The target was a phage tail assembly protein from Moraxellaceae: MSNQNQNTANPTHLVAEQLNTHTMIVLKFPIKNGLGETVSELKMRRAKVGDLRTVGQMKNEMEQELALFACLTGLVPEDLDLLDTADYKQIQDTFRKFSE

The starting nanobody, numbered sequentially along its chain, was: QVQLVESGGGLVQPGGSLRLSCAASGFSDDIFSNNAMGWFRQAPGQGLEAVAAINSDGSSTYYADSVKGRFTISRDNSKNTLYLQMNSLRAEDTAVYYCAAIFSLIGGHDFYPIYWGQGTLVTVSS

This is the structural model for those sequences.
Amino acid sequence: MSNQNQNTANPTHLVAEQLNTHTMIVLKFPIKNGLGETVSELKMRRAKVGDLRTVGQMKNEMEQELALFACLTGLVPEDLDLLDTADYKQIQDTFRKFSE
Amino acid sequence: QVQLVESGGGLVQPGGSLRLSCAASGFSDDIFSNNAMGWFRQAPGQGLEAVAAINSDGSSTYYADSVKGRFTISRDNSKNTLYLQMNSLRAEDTAVYYCAAIFSLIGGHDFYPIYWGQGTLVTVSS
């Protein structure tokens, strides 16, 4: 029974490699990265169990979380420190949705 | 290799108590001390339930509503050991109990297991 996809021209039926691997986060308070570029949005990929195991080697929960989010967004950790807390919360909320 | 080994399970009457332990070992003692830890359980025919969790330094704990006031999670980082004191046990506490190292978001109750023990059976029955 493979007829559940009613719209074969719609890219959402792709195995979603392009659509399910990243979530766009629009920053409420853009930052400037270490290259002087203004960052107004983030692309955040989904986490794998291996990502969680890798950061679990770091010294505490805060360092683990910052390292994970740097890995998932492509920001360096120093640039994460520049985020408004409302935008950091958006990253946290996005991560929570990955496991729904 | 990280290894989590639970002990202390068994048969107990309703109203009784048990103390579960989870000993951690591996290439580095840092896995236990660096990570939040949790107890999970699975009753026959049921899904997995997070029972309790404790952060890496022991300063913050979480309990499922079904166990609050009856169960106490604790850890001894010098011994790489996690504990669950279970008091006032009920038949619905019957399950396999699993120790896990977890990733957890700051400010939340979302717990993501990254290493598991093999489980210890707790049976609460008259």

All structures and binding outcomes here were predicted by computation, and none was measured.

The first step mutated the binder's tyrosine 112 to arginine, and the predicted interaction lost strength against the starting sequence. In CDR3, Tyr112 had rested against target Leu52, Phe95 and Ser99 and hydrogen bonded to Ser99. Arginine still reached all three and added a bond to the Phe95 backbone, but binder Ile114 stopped packing against target Arg53. A charged chain was probably a poorer neighbour for Leu52 and Phe95 than a ring, and tyrosine stayed.

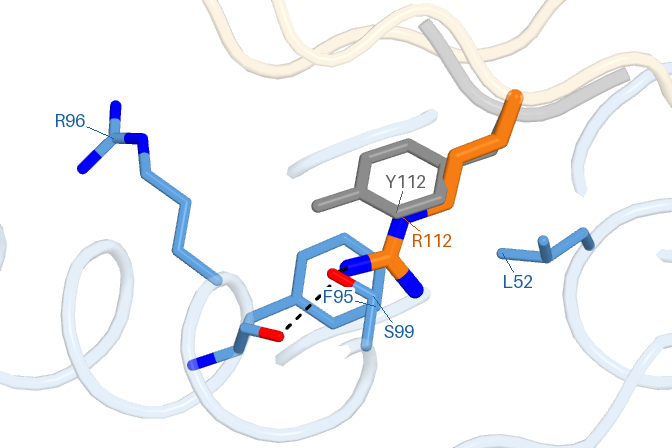
Tyrosine 112 to arginine, with the old side chain in gray, the new one in orange, and target Leu52, Phe95, Arg96 and Ser99 in blue. These views use one predicted model apiece and draw its polar contacts as dashes; only those that persist from model to model count as bonds in the text.

Relative to the starting sequence, serine 104 to threonine in CDR3 seemed to favor complex formation in the model. Serine had only grazed target Glu65, whereas threonine, larger by a methyl group, lay against target Glu61. This variant became the parent sequence, the base for further mutations.

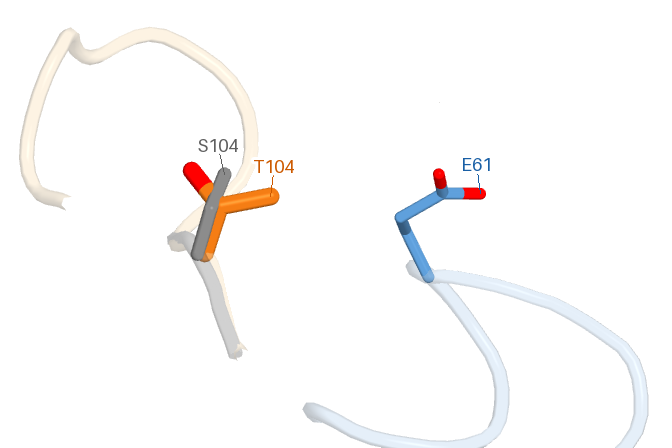
Serine 104 to threonine, beside target Glu61.

With tyrosine 112 to leucine in place, the target was predicted to be engaged worse than by the parent sequence. Here tyrosine had packed against target Phe95, and leucine touched both Phe95 and Leu52. Nearby, binder Leu105 gained contact with target Gln92, while binder Ile106 lost its backbone hydrogen bond to it. Tyrosine was kept, and the two replacements suggested that its ring supplied something that length or hydrophobicity alone did not.

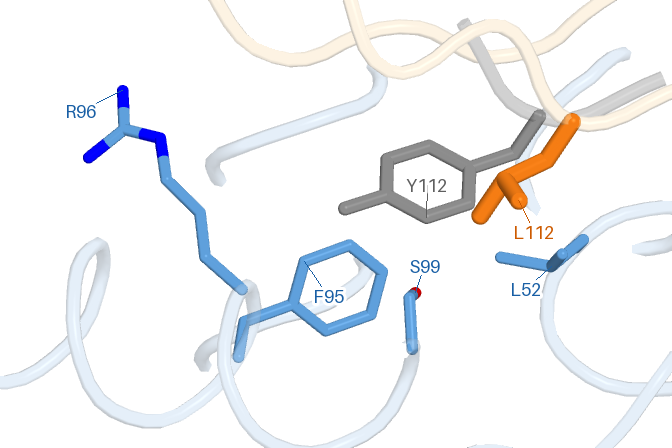
Tyrosine 112 to leucine, with target Leu52, Phe95, Arg96 and Ser99.

The next step paired aspartate 110 to leucine with tyrosine 115 to tryptophan, both in CDR3, and on this prediction binding would be far weaker. Leucine still lay against target Arg96 but could not form the aspartate's salt bridge. Tryptophan preserved the tyrosine's contact with target Arg53 and extended to Gly56. The missing charge pair was a plausible cause, though the larger ring could have contributed too. Both were discarded.

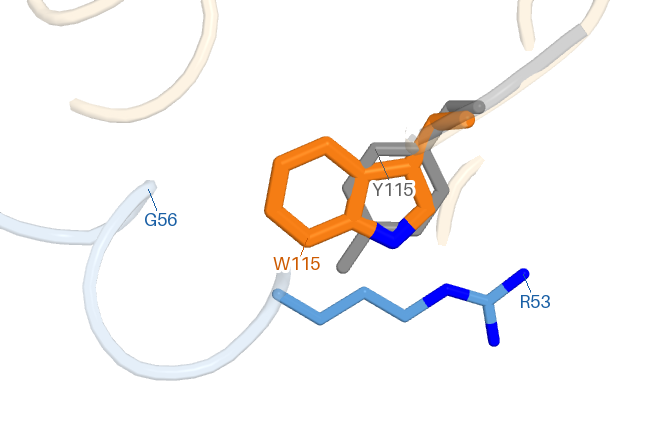
Tyrosine 115 to tryptophan, near target Arg53 and Gly56.

The tyrosine 115 to glutamate variant was expected to bind about as well as the parent sequence. Packing against target Arg53 gave way to a salt bridge with the same residue. Arginine offers both a surface for a ring and a charge for an acid, so this may have been an even trade. The parent sequence retained tyrosine.

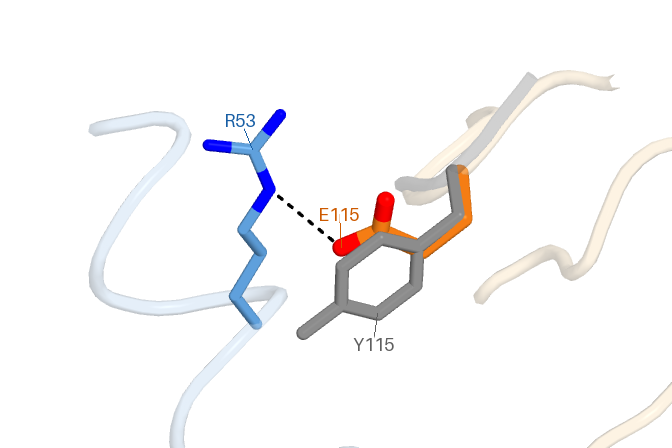
Tyrosine 115 to glutamate, beside target Arg53.

After serine 28 to aspartate and aspartate 29 to serine, modelled binding moved neither up nor down. Neither CDR1 position had a lasting contact with the target before or after, and the exchange merely shifted a negative charge along by one residue. It was not adopted.

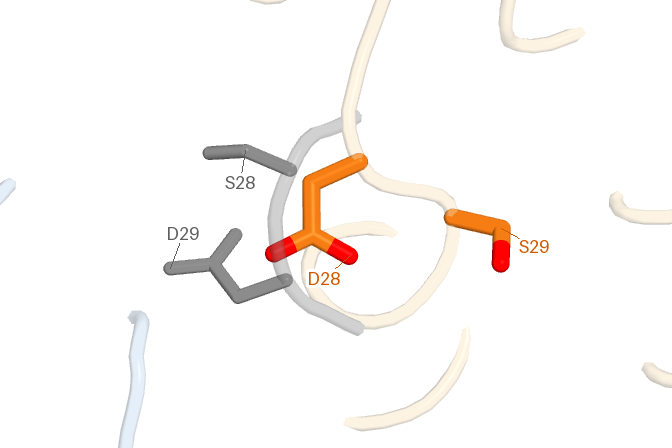
Serine 28 to aspartate and aspartate 29 to serine, with the old binder laid onto the new pose and no target residue close enough to draw.

When the binder's aspartate 110 was mutated to tyrosine, the computed interaction lost strength against the parent sequence. Tyrosine packed against target Arg96 as aspartate had, but the salt bridge disappeared. Since this mutation came alone, it was cleaner evidence that a negative charge was useful opposite Arg96. Aspartate stayed.

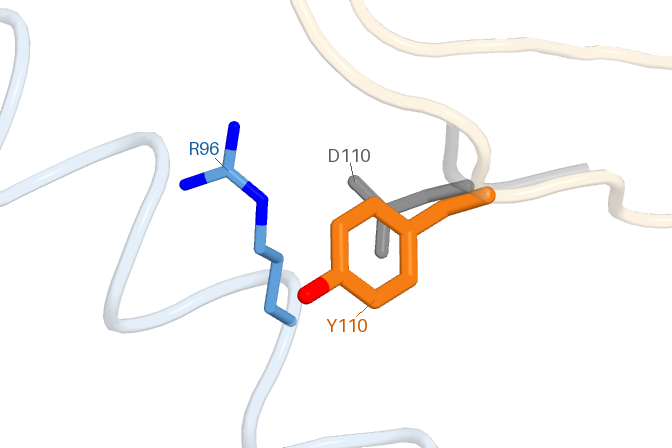
Aspartate 110 to tyrosine, beside target Arg96.

Together, phenylalanine 103 to tryptophan and threonine 104 to tyrosine were predicted to strongly disfavor complex formation. Phe103 of CDR3 had sat among the target's helices, touching Leu52, Val55, Gln64, Glu65, Leu68 and Phe95. Tryptophan lost Val55 and Gln64, while the new tyrosine remained against target Glu61. Along the binder loop, Leu105 lost its packing with target Glu65, Ile106 its backbone bond to Gln92, and Asp110 its packing with Arg96. Two enlarged neighbours may have kept the loop from seating, and neither was retained.

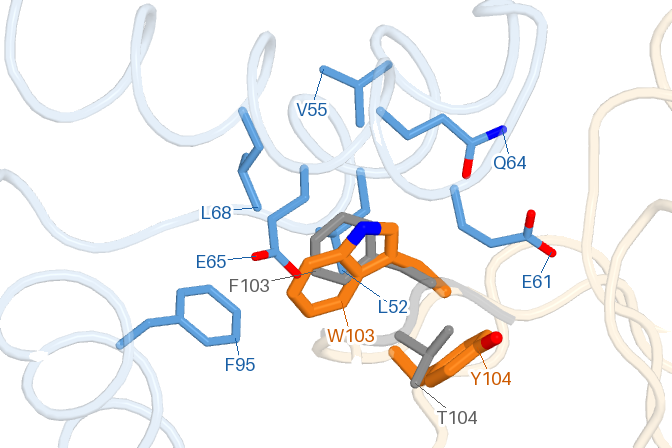
Phenylalanine 103 to tryptophan and threonine 104 to tyrosine, among target Leu52, Val55, Glu61, Gln64, Glu65, Leu68 and Phe95.

With serine 56 to asparagine in CDR2 and leucine 105 to glutamate in CDR3, modelled engagement was far worse than with the parent sequence. Asparagine kept the backbone hydrogen bond to target Glu61 but replaced the serine's side-chain bond with simple packing. Leucine had contacted target Glu65, Phe69, Phe95 and Arg96. Glutamate gave up Glu65 and Phe69 and formed a salt bridge with Arg96, which binder Asp110 no longer held. An acid probably suited this partly aromatic patch poorly, but either mutation could have done harm, and both were dropped.

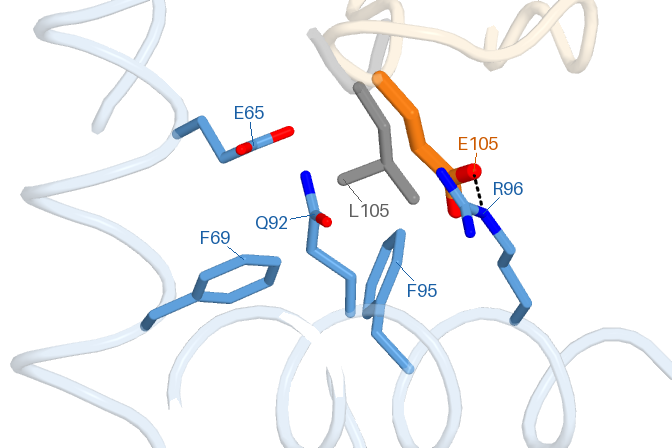
Leucine 105 to glutamate, with target Glu65, Phe69, Gln92, Phe95 and Arg96.

In CDR1, isoleucine 31 to methionine plus asparagine 34 to histidine would, on this prediction, make binding no different. Isoleucine had only brushed target Gly56 and Gln57, and methionine found no stable partner. Histidine reproduced the asparagine's contacts with target Gln57, Met58, Lys59 and Gln64 and added a hydrogen bond to the Met58 backbone, while binder Asn35 lost its packing against Gly56. The parent sequence went forward unchanged.

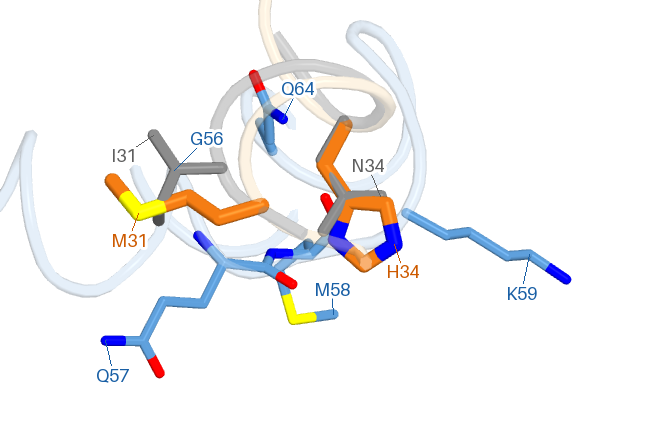
Isoleucine 31 to methionine and asparagine 34 to histidine, along target Gly56 through Lys59 and Gln64.

The threonine 104 to valine variant was likely, by the model, to bind about as well as the parent sequence. Threonine had packed against target Glu61, whereas valine only skimmed Glu65. The Glu61 contact therefore did not explain the earlier gain over serine. The branched shape shared by threonine and valine might have steadied the loop instead. Threonine remained.

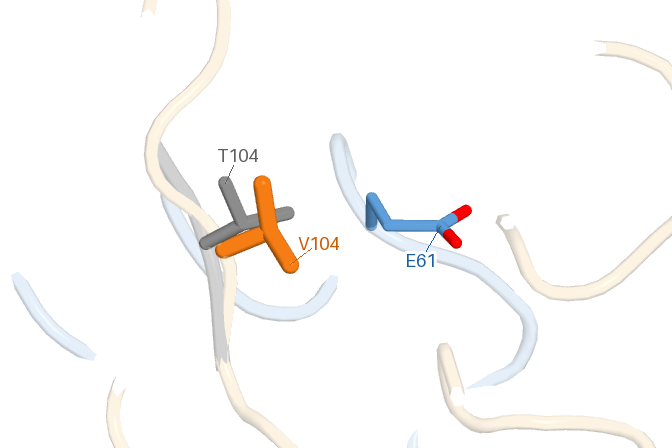
Threonine 104 to valine, near target Glu61.

Per the model, binding after alanine 36 to histidine and serine 56 to tyrosine moved sharply downward. The CDR1 alanine had hardly reached target Glu61, and histidine both packed against it and hydrogen bonded to it. Tyrosine, however, lost both of the serine's bonds to that glutamate. Binder Phe103 also came away from target Gln64 and Glu65, and binder Asp110 lost its packing with Arg96. Crowding around Glu61 may have disturbed the wider interface, and the pair was rejected.

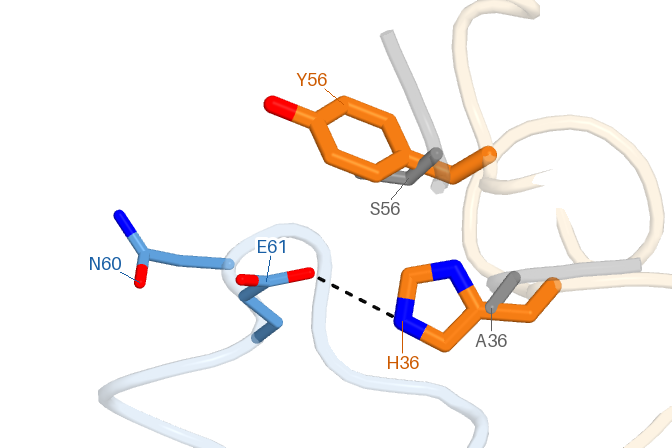
Alanine 36 to histidine and serine 56 to tyrosine, with target Asn60 and Glu61.

The predicted interaction of the asparagine 35 to tyrosine variant kept the strength of the parent sequence. This CDR1 residue stayed against target Gly56 but lost its hydrogen bonds to the Gly56 backbone and to Gln64, and binder Phe103 lost touch with target Val55. Those bonds apparently contributed little, or the ring made up for them. The mutation was not carried forward.

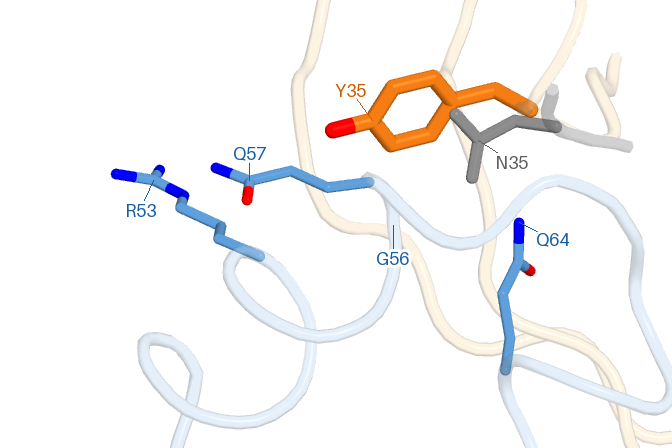
Asparagine 35 to tyrosine, with target Arg53, Gly56, Gln57 and Gln64.

Relative to the parent sequence, glycine 108 to tyrosine seemed in the prediction to favor complex formation. This CDR3 glycine had made no persistent contact. Tyrosine laid its ring against target Gln92 and Arg96 and hydrogen bonded to Asp93. It probably helped by covering more of that helix without costing an existing contact. Tyr108 joined Thr104 in the parent sequence.

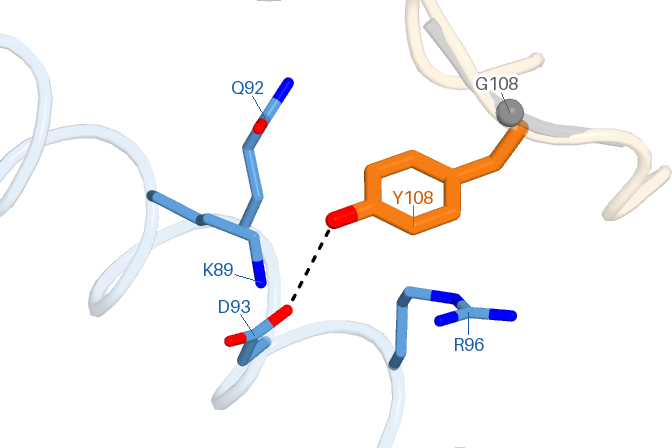
Glycine 108 to tyrosine, with target Lys89, Gln92, Asp93 and Arg96.

With phenylalanine 103 to valine and threonine 104 to proline in place, computed engagement was far worse than with the parent sequence. Phenylalanine's broad packing among the helices shrank to glancing contacts with target Leu52, Gly56 and Gln64. Proline packed against target Glu61, which threonine only brushed in this parent, but binder Leu105 lost target Glu65. Valine probably left the hydrophobic site underfilled, and proline may also have constrained the backbone unfavorably. Neither was kept.

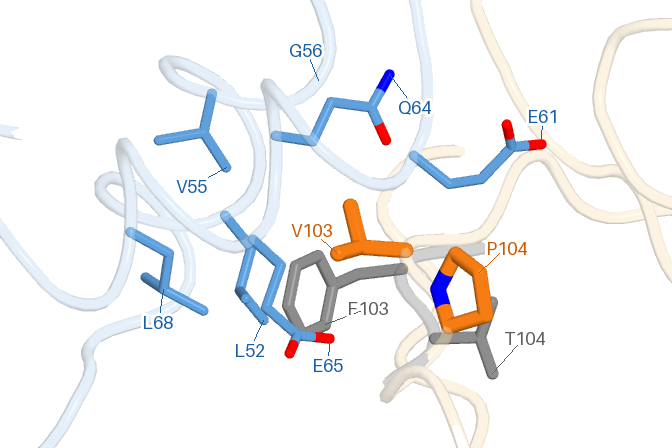
Phenylalanine 103 to valine and threonine 104 to proline, among target Leu52, Val55, Gly56, Glu61, Gln64, Glu65 and Leu68.

Taken alone, the binder's serine 56 to tyrosine was predicted to make binding weaker. Tyrosine packed against target Asn60 and Glu61 and retained the backbone bond to Glu61, and binder Ala36 gained a backbone bond to that residue too. What disappeared was the bond from the serine hydroxyl, which suggested that a small donor served this carboxylate better than extra bulk. Serine stayed.

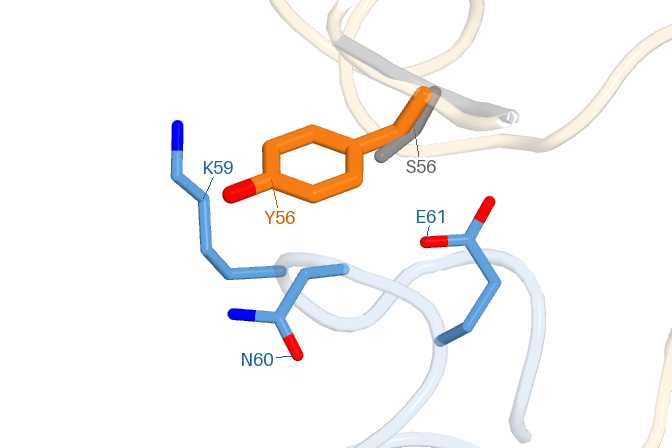
Serine 56 to tyrosine, beside target Lys59, Asn60 and Glu61.

The variant combining isoleucine 106 to serine with isoleucine 114 to tyrosine, both in CDR3, was expected to bind more avidly than the parent sequence. Serine gave up the isoleucine's packing against target Glu61, Met62 and Glu65, kept the backbone bonds to Glu65 and Gln92, and added side-chain hydrogen bonds to both. Tyrosine, like the isoleucine before it, lay against target Leu52 and Arg53 with a backbone bond to Arg53. Binder Leu105 gained target Gln92, while Phe103 lost Val55. A hydroxyl plausibly suited the polar surroundings of position 106, but the mutations were not tested separately. Both entered the parent sequence.

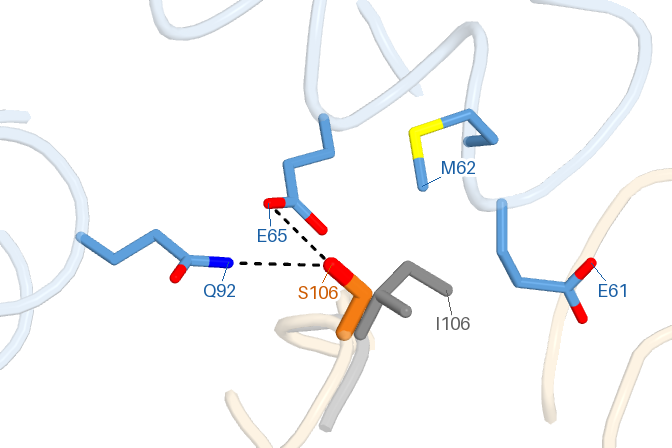
Isoleucine 106 to serine, with target Glu61, Met62, Glu65 and Gln92.

After asparagine 34 to glycine and leucine 105 to arginine, modelled binding moved steeply downward. Asparagine had held target Met58, Lys59 and Gln64, and leucine had nestled among Glu65, Phe69, Gln92, Phe95 and Arg96. The variant could not be placed reliably on the target, so there were no new contacts to interpret. A positive charge beside Arg96 and a more flexible CDR1 were both possible causes, and the pair was discarded.

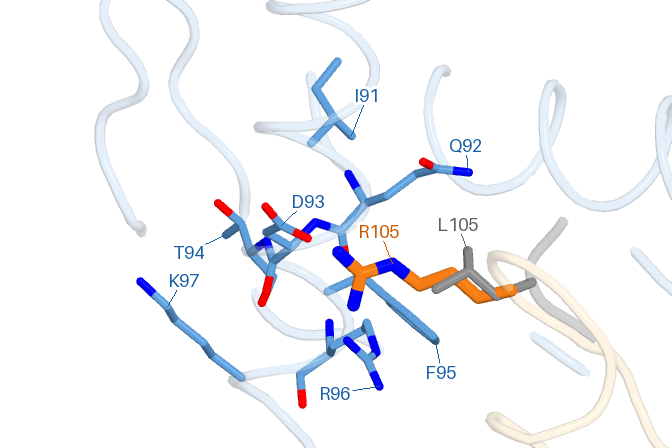
Leucine 105 to arginine, with the variant laid onto the earlier design's pose beside target Ile91 through Lys97.

With isoleucine 31 to arginine and asparagine 34 to serine, the predicted interaction kept the strength of the parent sequence. Arginine hydrogen bonded to the backbone of target Gln57, which isoleucine had scarcely touched. Serine lost the packing against target Met58 and Lys59, bonded to the backbone of Lys59 in place of Met58, and preserved its own backbone bond to Gln64. Gains and losses may have cancelled, and neither mutation was adopted.

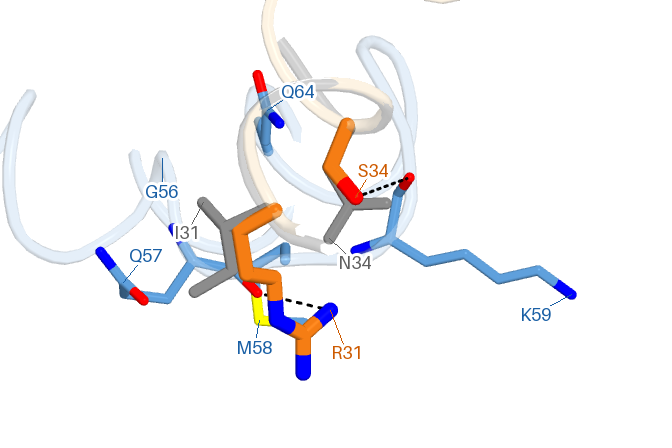
Isoleucine 31 to arginine and asparagine 34 to serine, along target Gly56 through Lys59 and Gln64.

The best design overall carried serine 104 to threonine, isoleucine 106 to serine, glycine 108 to tyrosine and isoleucine 114 to tyrosine. It was predicted to bind far better than the starting nanobody, with a confidently modelled interface.

Its sequence was: QVQLVESGGGLVQPGGSLRLSCAASGFSDDIFSNNAMGWFRQAPGQGLEAVAAINSDGSSTYYADSVKGRFTISRDNSKNTLYLQMNSLRAEDTAVYYCAAIFTLSGYHDFYPYYWGQGTLVTVSS

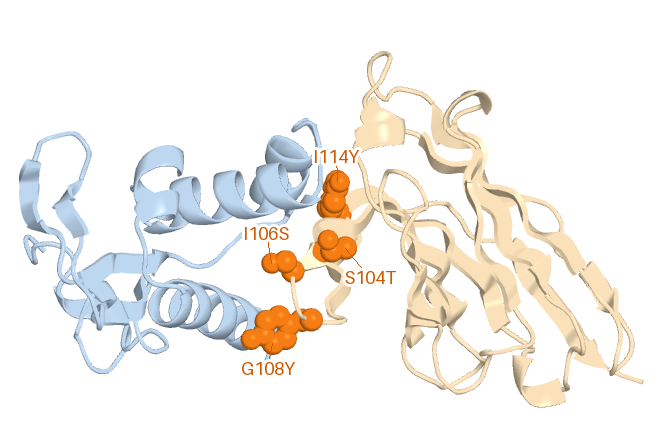
The whole final complex, with the target in pale blue, the binder in pale orange and the side chains that differ from the start as orange spheres.

For this target, the predictions favored a CDR3 with a hydrophobic centre: Phe103 against target Leu52, Leu68 and Phe95, Leu105 against Phe69 and Phe95, and an aromatic Tyr112 beside Phe95. Every variant that altered position 103 or 105 fared far worse, although each carried a second mutation.

Around that centre, they favored matching the target's polar side chains, with an acid at binder position 110 for Arg96, a small hydroxyl at 56 for Glu61, and a tyrosine at 108 reaching Gln92, Asp93 and Arg96. A small branched residue suited position 104. Ser106, bonded to target Glu65 and Gln92, was favored in combination with Tyr114 against Leu52 and Arg53.

Binder positions 28, 29, 31 and 35 tolerated the changes tried, as did 34 with histidine or serine and 115 with glutamate. The predictions argued against resizing Phe103, putting a charge at 105, removing the acid at 110, replacing the ring at 112, or crowding target Glu61 with bulky side chains.